The target is the Activator of Hsp90 ATPase homologue 1/2-like C-terminal domain-containing protein from Promicromonospora.

Target sequence: MNAKDYDLQVERDIDGAAGNVFDAFLAVYDEPLPDWVLHSERDLRVGGVWDITFRPPGADAFQEHRVFTAIDRPHRLEYSAAIHEAGGRTYETAVVLLITEAGDRSQAQLTQSGFPDEQTRDEFAAAWPDVLDLIPARITQ

Starting binder: ERFSRFGLMGAMIKHLDELRGMSLEDQLASLAAFREKLARYVEENPDLTDEQREIIAGMRDYYAEQYDAVARRLQ

A model of the two together, with the target as the first chain:
Amino acid sequence: MNAKDYDLQVERDIDGAAGNVFDAFLAVYDEPLPDWVLHSERDLRVGGVWDITFRPPGADAFQEHRVFTAIDRPHRLEYSAAIHEAGGRTYETAVVLLITEAGDRSQAQLTQSGFPDEQTRDEFAAAWPDVLDLIPARITQ
Amino acid sequence: ERFSRFGLMGAMIKHLDELRGMSLEDQLASLAAFREKLARYVEENPDLTDEQREIIAGMRDYYAEQYDAVARRLQ
Repeated sequence: MNAKDYDLQVERDIDGAAGNVFDAFLAVYDEPLPDWVLHSERDLRVGGVWDITFRPPGADAFQEHRVFTAIDRPHRLEYSAAIHEAGGRTYETAVVLLITEAGDRSQAQLTQSGFPDEQTRDEFAAAWPDVLDLIPARITQ
Repeated sequence: ERFSRFGLMGAMIKHLDELRGMSLEDQLASLAAFREKLARYVEENPDLTDEQREIIAGMRDYYAEQYDAVARRLQ
């Protein structure tokens, strides 16, 4: 890890109570997805692991190894996320998800910090809005 | 504009999830449109690396496979 870290922040307004949004965030990869989300499994406790393996078409597989560091349902979730790229590059980041409720709606604010360079940070920043947009479809009755 | 493999993955995951709410005919049209969008992206960005082009080509092939699968379900 070099001397300079890069961070991202993304926000989404979501139609749903904070508890439903919190649970749906954890479930974003649990629904039948394209065959290239090969593995997503979690143990929701502080120190528990959330492992995800992706193999997108045209690209080599990569993994995220996440470790929960704080759980305050429904308002706050924190985890470390170690990314293991196909070429062998590995970097560790920190994710904080904050959920605030106003009436029937919630705002999800996600930060991820510790990226090794600006390009890597920008790639994740481009992905998070679409990932968070899966949350409404994952909210159960 | 700027190439982002994770951004493209996010867009694909969201798009493929949206198909579940569509008729099979609408799914075909939507799959074809997204596949064309990927083709236009390559045309509009001639400075992509060979690795980046290969990633997008795989995404386009995946969409062609999904199109064919949906088309078979209409038979």

All structures and binding outcomes here are computed predictions, not laboratory measurements.

## Design 1: Tyr62

Q: Binder Tyr62, in helix 3, rests against target Pro34, Trp36 and Pro57. Would p.Tyr62Ala alter predicted binding?

A: Yes, it weakens it, so tyrosine stays. Alanine reaches only Pro57. The large ring probably covers this nonpolar patch in a way a methyl group cannot.

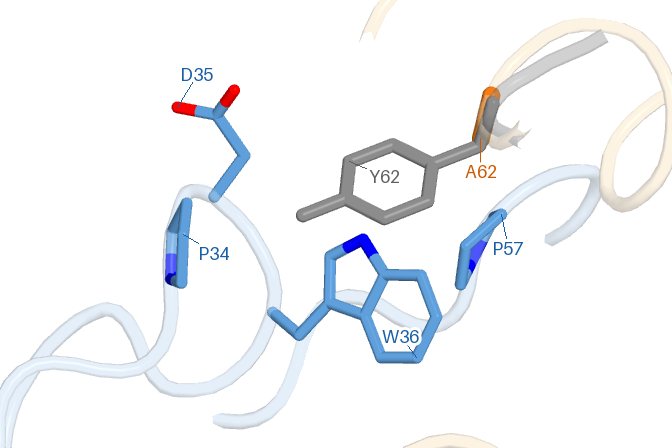
p.Tyr62Ala near target Pro34, Trp36 and Pro57, with the old side chain gray, the new one orange and target residues blue. Here and below, any dashes link polar atoms that lie close in one sampled model; a bond that most other predictions lack is treated as absent in the text.

## Design 2: Ile55

Q: Binder Ile55, also in helix 3, lies against target Gly58 and Ala59. Would p.Ile55Ala be worth keeping?

A: Not especially; predicted binding barely changes. Alanine only grazes target Pro57, and binder Arg5 trades its salt bridges for a backbone hydrogen bond. Isoleucine stays, though its packing seems to add little.

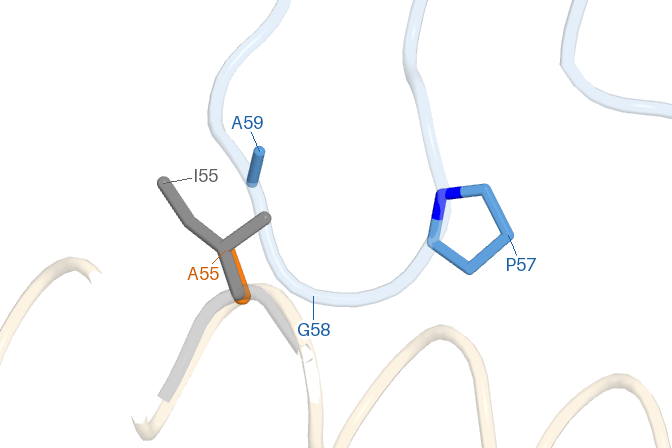
p.Ile55Ala beside target Pro57, Gly58 and Ala59.

## Design 3: Ala11

Q: In helix 1, binder Ala11 hydrogen-bonds through its backbone to target Asp130. How does p.Ala11Met affect recognition?

A: Predicted recognition looks essentially the same, and alanine stays. Methionine keeps the backbone bond, but its longer side chain finds no new partner.

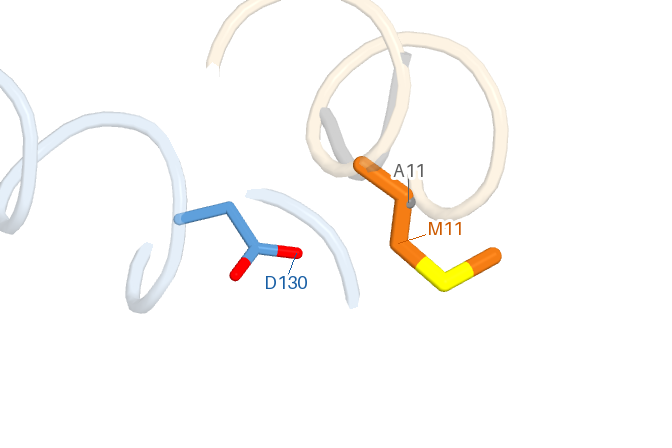
p.Ala11Met next to target Asp130.

## Design 4: Phe6

Q: Binder Phe6, in helix 1, nestles against target Phe62, Glu123 and Phe124. How should p.Phe6Pro rank against the best design so far?

A: Far below it in predicted binding, so it is dropped. The binder can no longer be placed reliably on the target. Proline removes the aromatic ring and the backbone NH, and may also distort the helix.

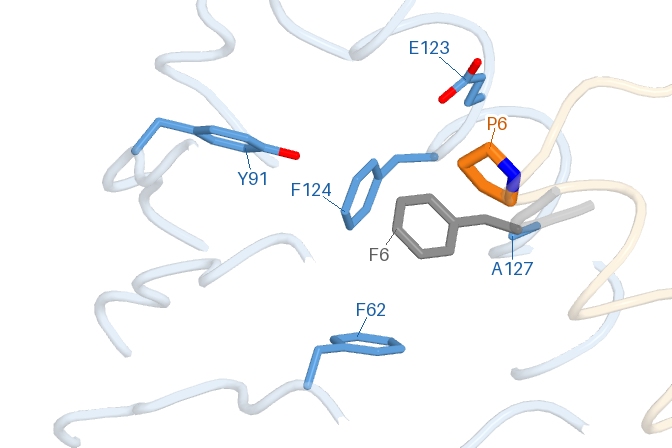
p.Phe6Pro among target Phe62, Glu123 and Phe124.

## Design 5: Phe6

Q: Assume p.Phe6Tyr is introduced at that same site against target Phe62, Glu123 and Phe124. Is binding predicted to drop?

A: No, it is predicted to rise, and this becomes the best design so far. Tyrosine preserves the ring's packing and adds a hydrogen bond to target Glu85. Its hydroxyl probably suits a greasy site with a polar edge.

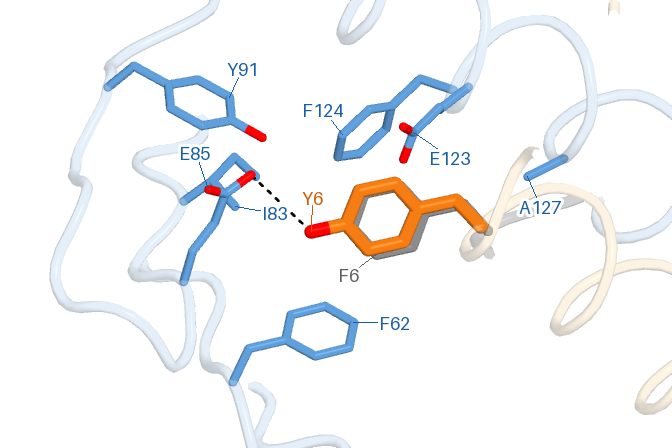
p.Phe6Tyr with target Phe62, Glu85, Glu123 and Phe124.

## Design 6: Ser4

Q: Binder Ser4, in the loop before helix 1, touches target Glu123 and hydrogen-bonds to its backbone. Does p.Ser4Asn make the binder stick better?

A: No, predicted binding stays roughly where it was, and serine remains. Asparagine keeps the touch but loses the bond. New hydrogen bonds to Glu123 from the backbones of binder Arg5 and Tyr6 may compensate.

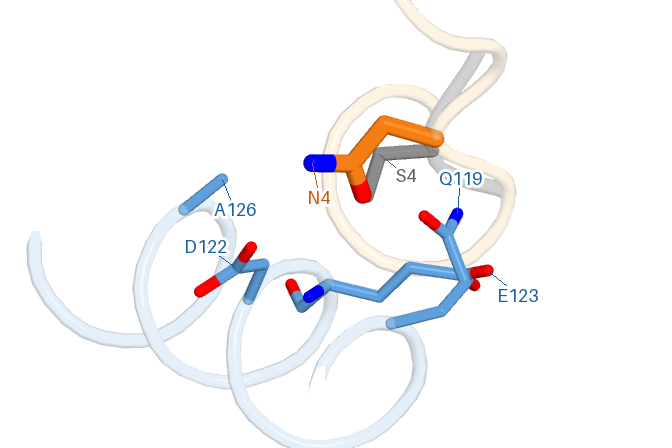
p.Ser4Asn beside target Glu123.

## Design 7: Ile13

Q: Binder Ile13, in helix 1, contacts target Leu33, Trp36 and Leu134. Would p.Ile13Leu make any difference to binding?

A: Yes, binding is predicted to be stronger, and leucine joins Tyr6 in the best design so far. It sits against target Pro34 and Trp36. The two side chains are the same size, so shape is the likely reason: leucine branches farther from the backbone, which also suits a helix better.

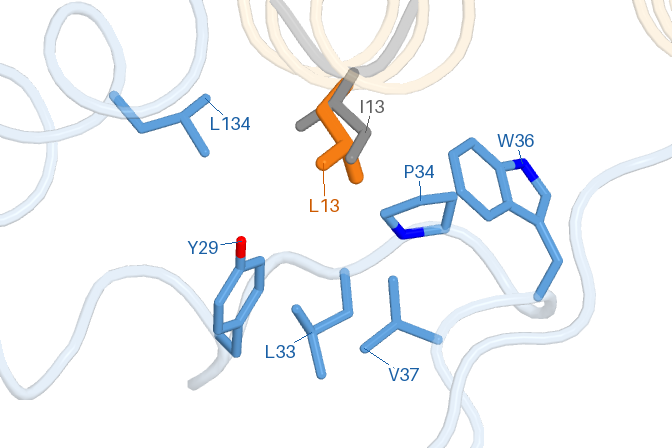
p.Ile13Leu among target Leu33, Pro34, Trp36 and Leu134.

## Design 8: Arg2

Q: Binder Arg2, in the opening loop, forms a salt bridge with target Asp122. If p.Arg2Lys were adopted, would it pay off?

A: Not especially; computed binding hardly moves, and arginine stays. Lysine carries the same positive charge and makes the same bridge.

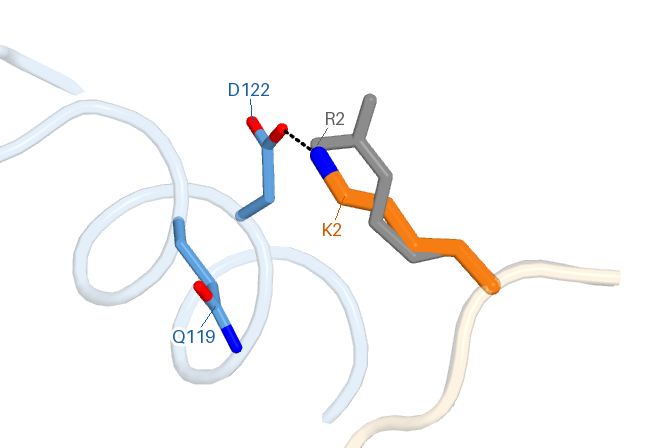
p.Arg2Lys near target Gln119 and Asp122.

## Design 9: Glu54 and Met59

Q: In helix 3, binder Glu54 brushes target Gly58, and binder Met59 leans on target Pro57. What do p.Glu54Gln and p.Met59Tyr together do for recognition?

A: It looks much the same in the prediction, so neither is kept. Glutamine still only brushes Gly58, while tyrosine spreads over target Pro56 and Pro57. Aromatic rings often pair well with prolines, but here the extra contact brings no net gain.

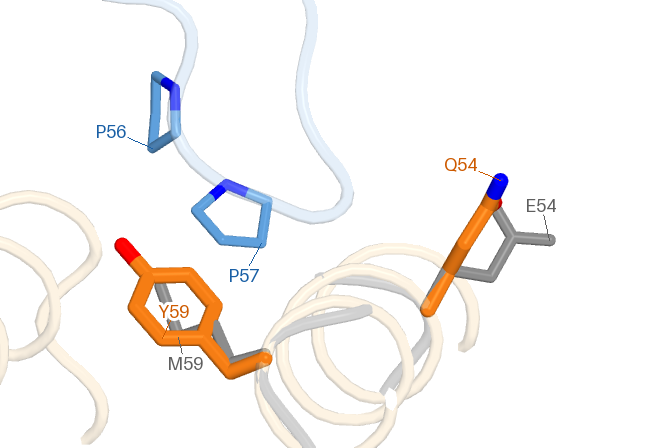
p.Glu54Gln and p.Met59Tyr with target Pro56 and Pro57.

## Design 10: Met59

Q: With binder Met59 still on target Pro57, where should p.Met59Trp rank?

A: Level with the best design so far in predicted binding; methionine stays. Tryptophan reaches target Trp36, Pro56 and Pro57, and binder Tyr62 gains a hydrogen bond to target Asp35. However, binder Met12 loses Pro57, so the ring may partly be replacing existing packing.

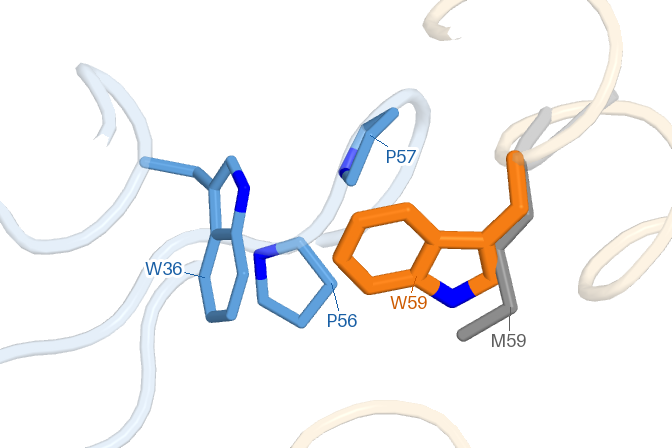
p.Met59Trp against target Trp36, Pro56 and Pro57.

## Design 11: Tyr6 and Lys14

Q: Binder Tyr6 fills its aromatic site and bonds to target Glu85, while binder Lys14, also in helix 1, forms salt bridges with target Asp130 and Asp133. With p.Tyr6Phe and p.Lys14Ala, is binding predicted to drop?

A: Yes, and both are discarded. Phenylalanine keeps the packing without the hydrogen bond, and alanine touches Asp130 but bridges neither aspartate. Design 5 suggests that losing the hydroxyl costs something, so the lysine's share is unclear.

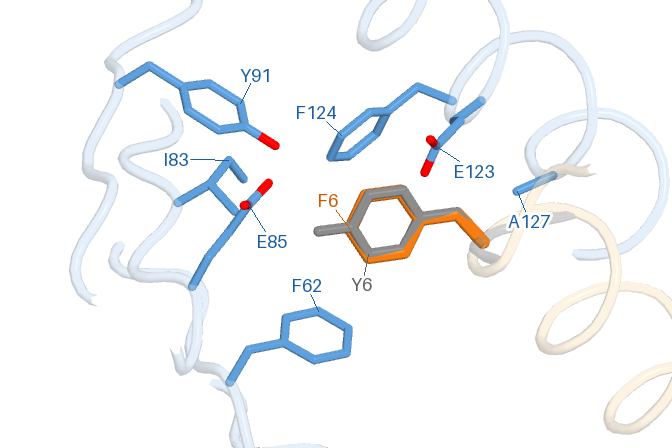
p.Tyr6Phe with target Phe62, Glu85, Glu123 and Phe124.

## Design 12: Ser4 and Ile55

Q: Binder Ser4 bonds to the backbone of target Glu123, and binder Ile55 now rests on target Ala59. Does pairing p.Ser4Asn with p.Ile55Met improve the grip?

A: No, predicted binding holds about steady, and neither is retained. Asparagine again touches Glu123 without the bond, and methionine takes over the Ala59 contact. Both positions appear tolerant.

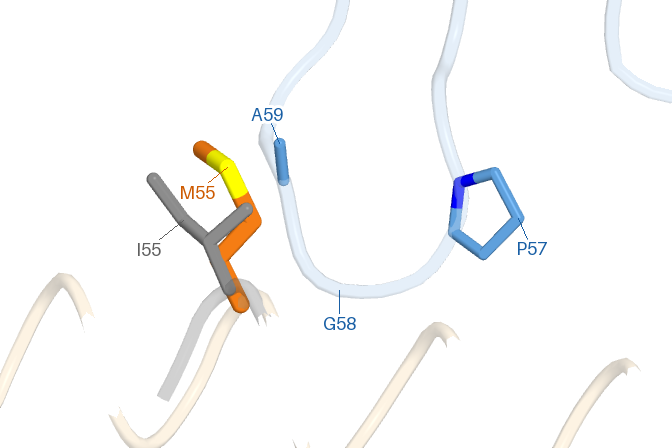
p.Ile55Met beside target Pro57, Gly58 and Ala59.

## Design 13: Ile55

Q: Now that the binder carries Tyr6 and Leu13, would p.Ile55Ala, which shortens the side chain on target Ala59, alter binding?

A: No, the prediction is essentially unchanged, and isoleucine remains. Alanine skims target Pro57 and Gly58, and binder Ser4 loses its hydrogen bond. As in design 2, bulk here seems dispensable.

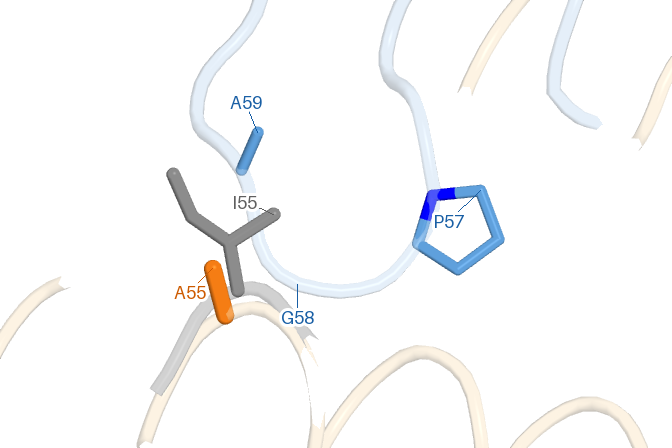
p.Ile55Ala near target Pro57, Gly58 and Ala59.

## Design 14: Arg2

Q: Binder Arg2 still pairs with target Asp122. Would p.Arg2Pro be worth adopting?

A: Not especially; predicted binding barely shifts, so arginine stays. Proline makes no lasting contact with the target. The salt bridge probably contributes little, as is common near an exposed chain end.

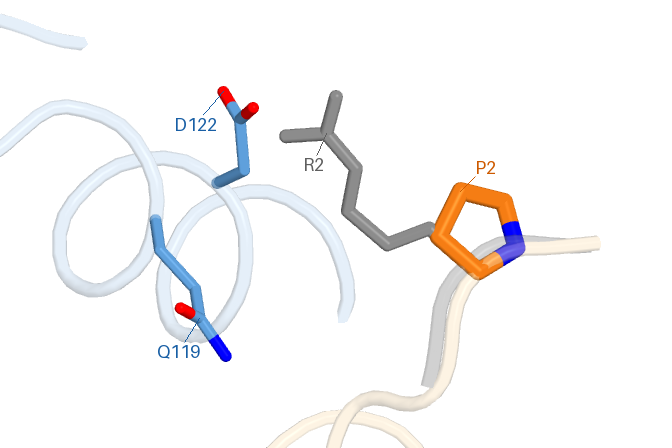
p.Arg2Pro near target Gln119 and Asp122.

## Design 15: Tyr6

Q: Binder Tyr6 lies against target Phe62, Glu123 and Phe124 and bonds to target Glu85. What is the effect of p.Tyr6Glu on recognition?

A: Predicted recognition suffers badly, and the change is dropped. No dependable binding arrangement emerges. Glutamate gives up the ring and would probably put a negative charge among nonpolar groups and close to the target's own glutamates.

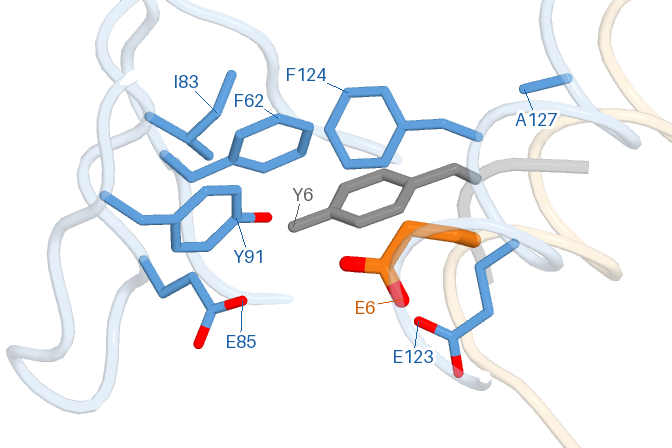
p.Tyr6Glu among target Phe62, Glu85, Glu123 and Phe124.

## Design 16: Arg5 and Gly10

Q: In helix 1, binder Arg5 forms a salt bridge with target Glu123, and binder Gly10 lies just within reach of target Ala127 and Asp130. How should p.Arg5Leu with p.Gly10Ala rank?

A: Above the best design so far in predicted binding, so both are carried forward. Leucine settles on target Pro56 and Ala59, alanine meets target Ala127, and binder Tyr62 gains a hydrogen bond to target Trp36. The salt bridges of binder Arg5 and Arg2 disappear, as does Ala11's backbone bond. Added nonpolar packing may outweigh those losses, and alanine generally steadies a helix better than glycine, but neither change can be credited alone.

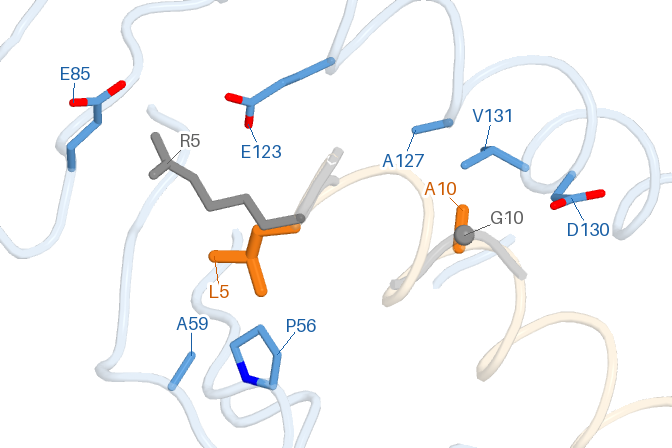
p.Arg5Leu and p.Gly10Ala with target Pro56, Ala59, Glu123 and Ala127.

## Design 17: Tyr6 and Leu13

Q: Binder Tyr6 now contacts target Phe62, Glu123 and Phe124 without the Glu85 bond, and binder Leu13 contacts target Pro34 and Trp36. Assuming p.Tyr6Trp and p.Leu13Ile, is binding predicted to drop?

A: Yes, so neither is kept. Tryptophan extends the packing to target Phe54 and Ile83, while isoleucine meets target Trp36, Val37 and Leu134. These wider contacts do not explain the decline. Reversing design 7 may be responsible, leaving tryptophan's own effect uncertain.

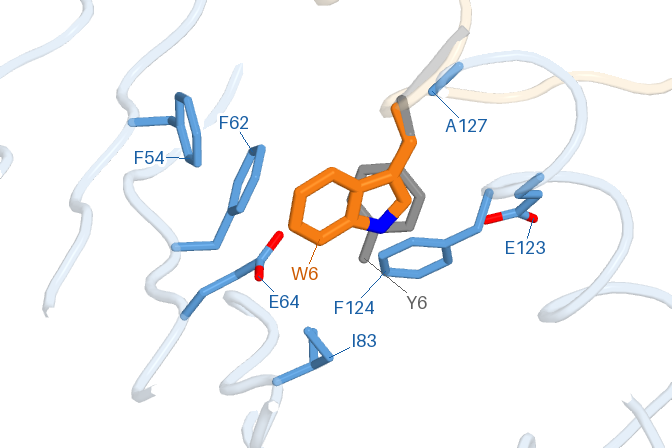
p.Tyr6Trp among target Phe54, Phe62, Ile83, Glu123 and Phe124.

## Design 18: Gly7 and Ala11

Q: In helix 1, binder Gly7 skims target Glu123, Ala126, Ala127 and Asp130, and binder Ala11 now only grazes Asp130. Do p.Gly7Met and p.Ala11Lys make the binder stick better?

A: No, predicted binding worsens, and both are set aside. Methionine presses on Ala126 and Ala127, and lysine forms a salt bridge with Asp130. Farther along, binder Lys14, Leu16 and Asp17 lose packing while Ala10 and Leu13 gain some. Bulk near the target's helix may shift helix 1, though either change could be the cause.

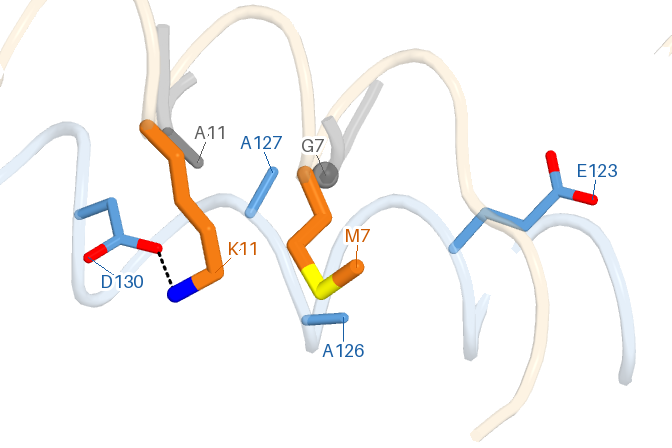
p.Gly7Met and p.Ala11Lys facing target Ala126, Ala127 and Asp130.

## Design 19: Ala11

Q: With binder Ala11 only grazing target Asp130, would p.Ala11Tyr change binding?

A: No, it is predicted to be about the same, and alanine stays. Tyrosine lies against Asp130, and binder Arg2 regains its bridge to target Asp122. As with methionine, a large side chain seems to fit here without helping.

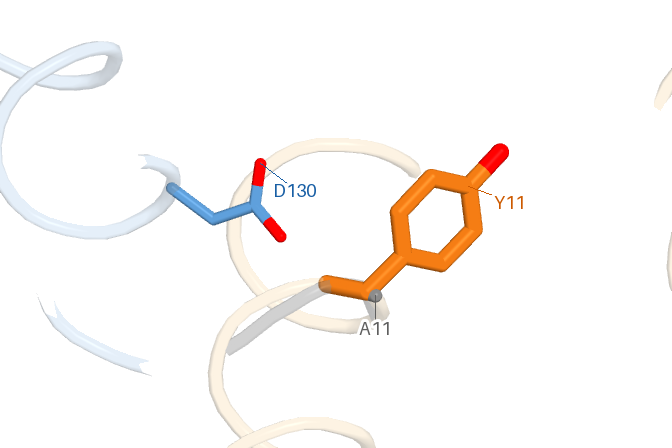
p.Ala11Tyr next to target Asp130.

## What this target wants from a binder

The best design overall is design 16, which carries p.Arg5Leu, p.Phe6Tyr, p.Gly10Ala and p.Ile13Leu. It is predicted to bind far better than the starting binder, with a confidently modelled interface.

Final binder: ERFSLYGLMAAMLKHLDELRGMSLEDQLASLAAFREKLARYVEENPDLTDEQREIIAGMRDYYAEQYDAVARRLQ

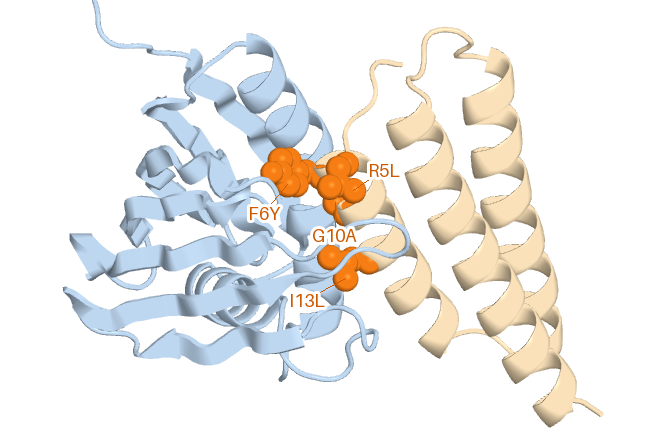
The final complex, with the target pale blue, the binder pale orange and side chains that differ from the start as orange spheres.

The predictions favor a largely nonpolar face on helix 1, anchored by an aromatic ring at binder position 6 against target Phe62 and Phe124. Tyrosine does best there, although its bond to target Glu85 does not persist in the final model. They also favor leucine over isoleucine at 13 and tyrosine over alanine at 62, both beside target Trp36. Leucine at 5 and alanine at 10 help as a pair.

Binder Met9, Met12 and Leu16 also gather around target Trp36, while binder Lys14 pairs with target Asp130 and Asp133, and binder Asp17 with target Arg138. These look worth preserving, but none is tested alone.

Binder positions 2, 4, 11, 54, 55 and 59 can tolerate change, and extra contacts at 11 or 59 bring no predicted gain. Above all, the predictions argue against proline or glutamate at 6. They also disfavor alanine at 62 and the combination of methionine at 7 with lysine at 11.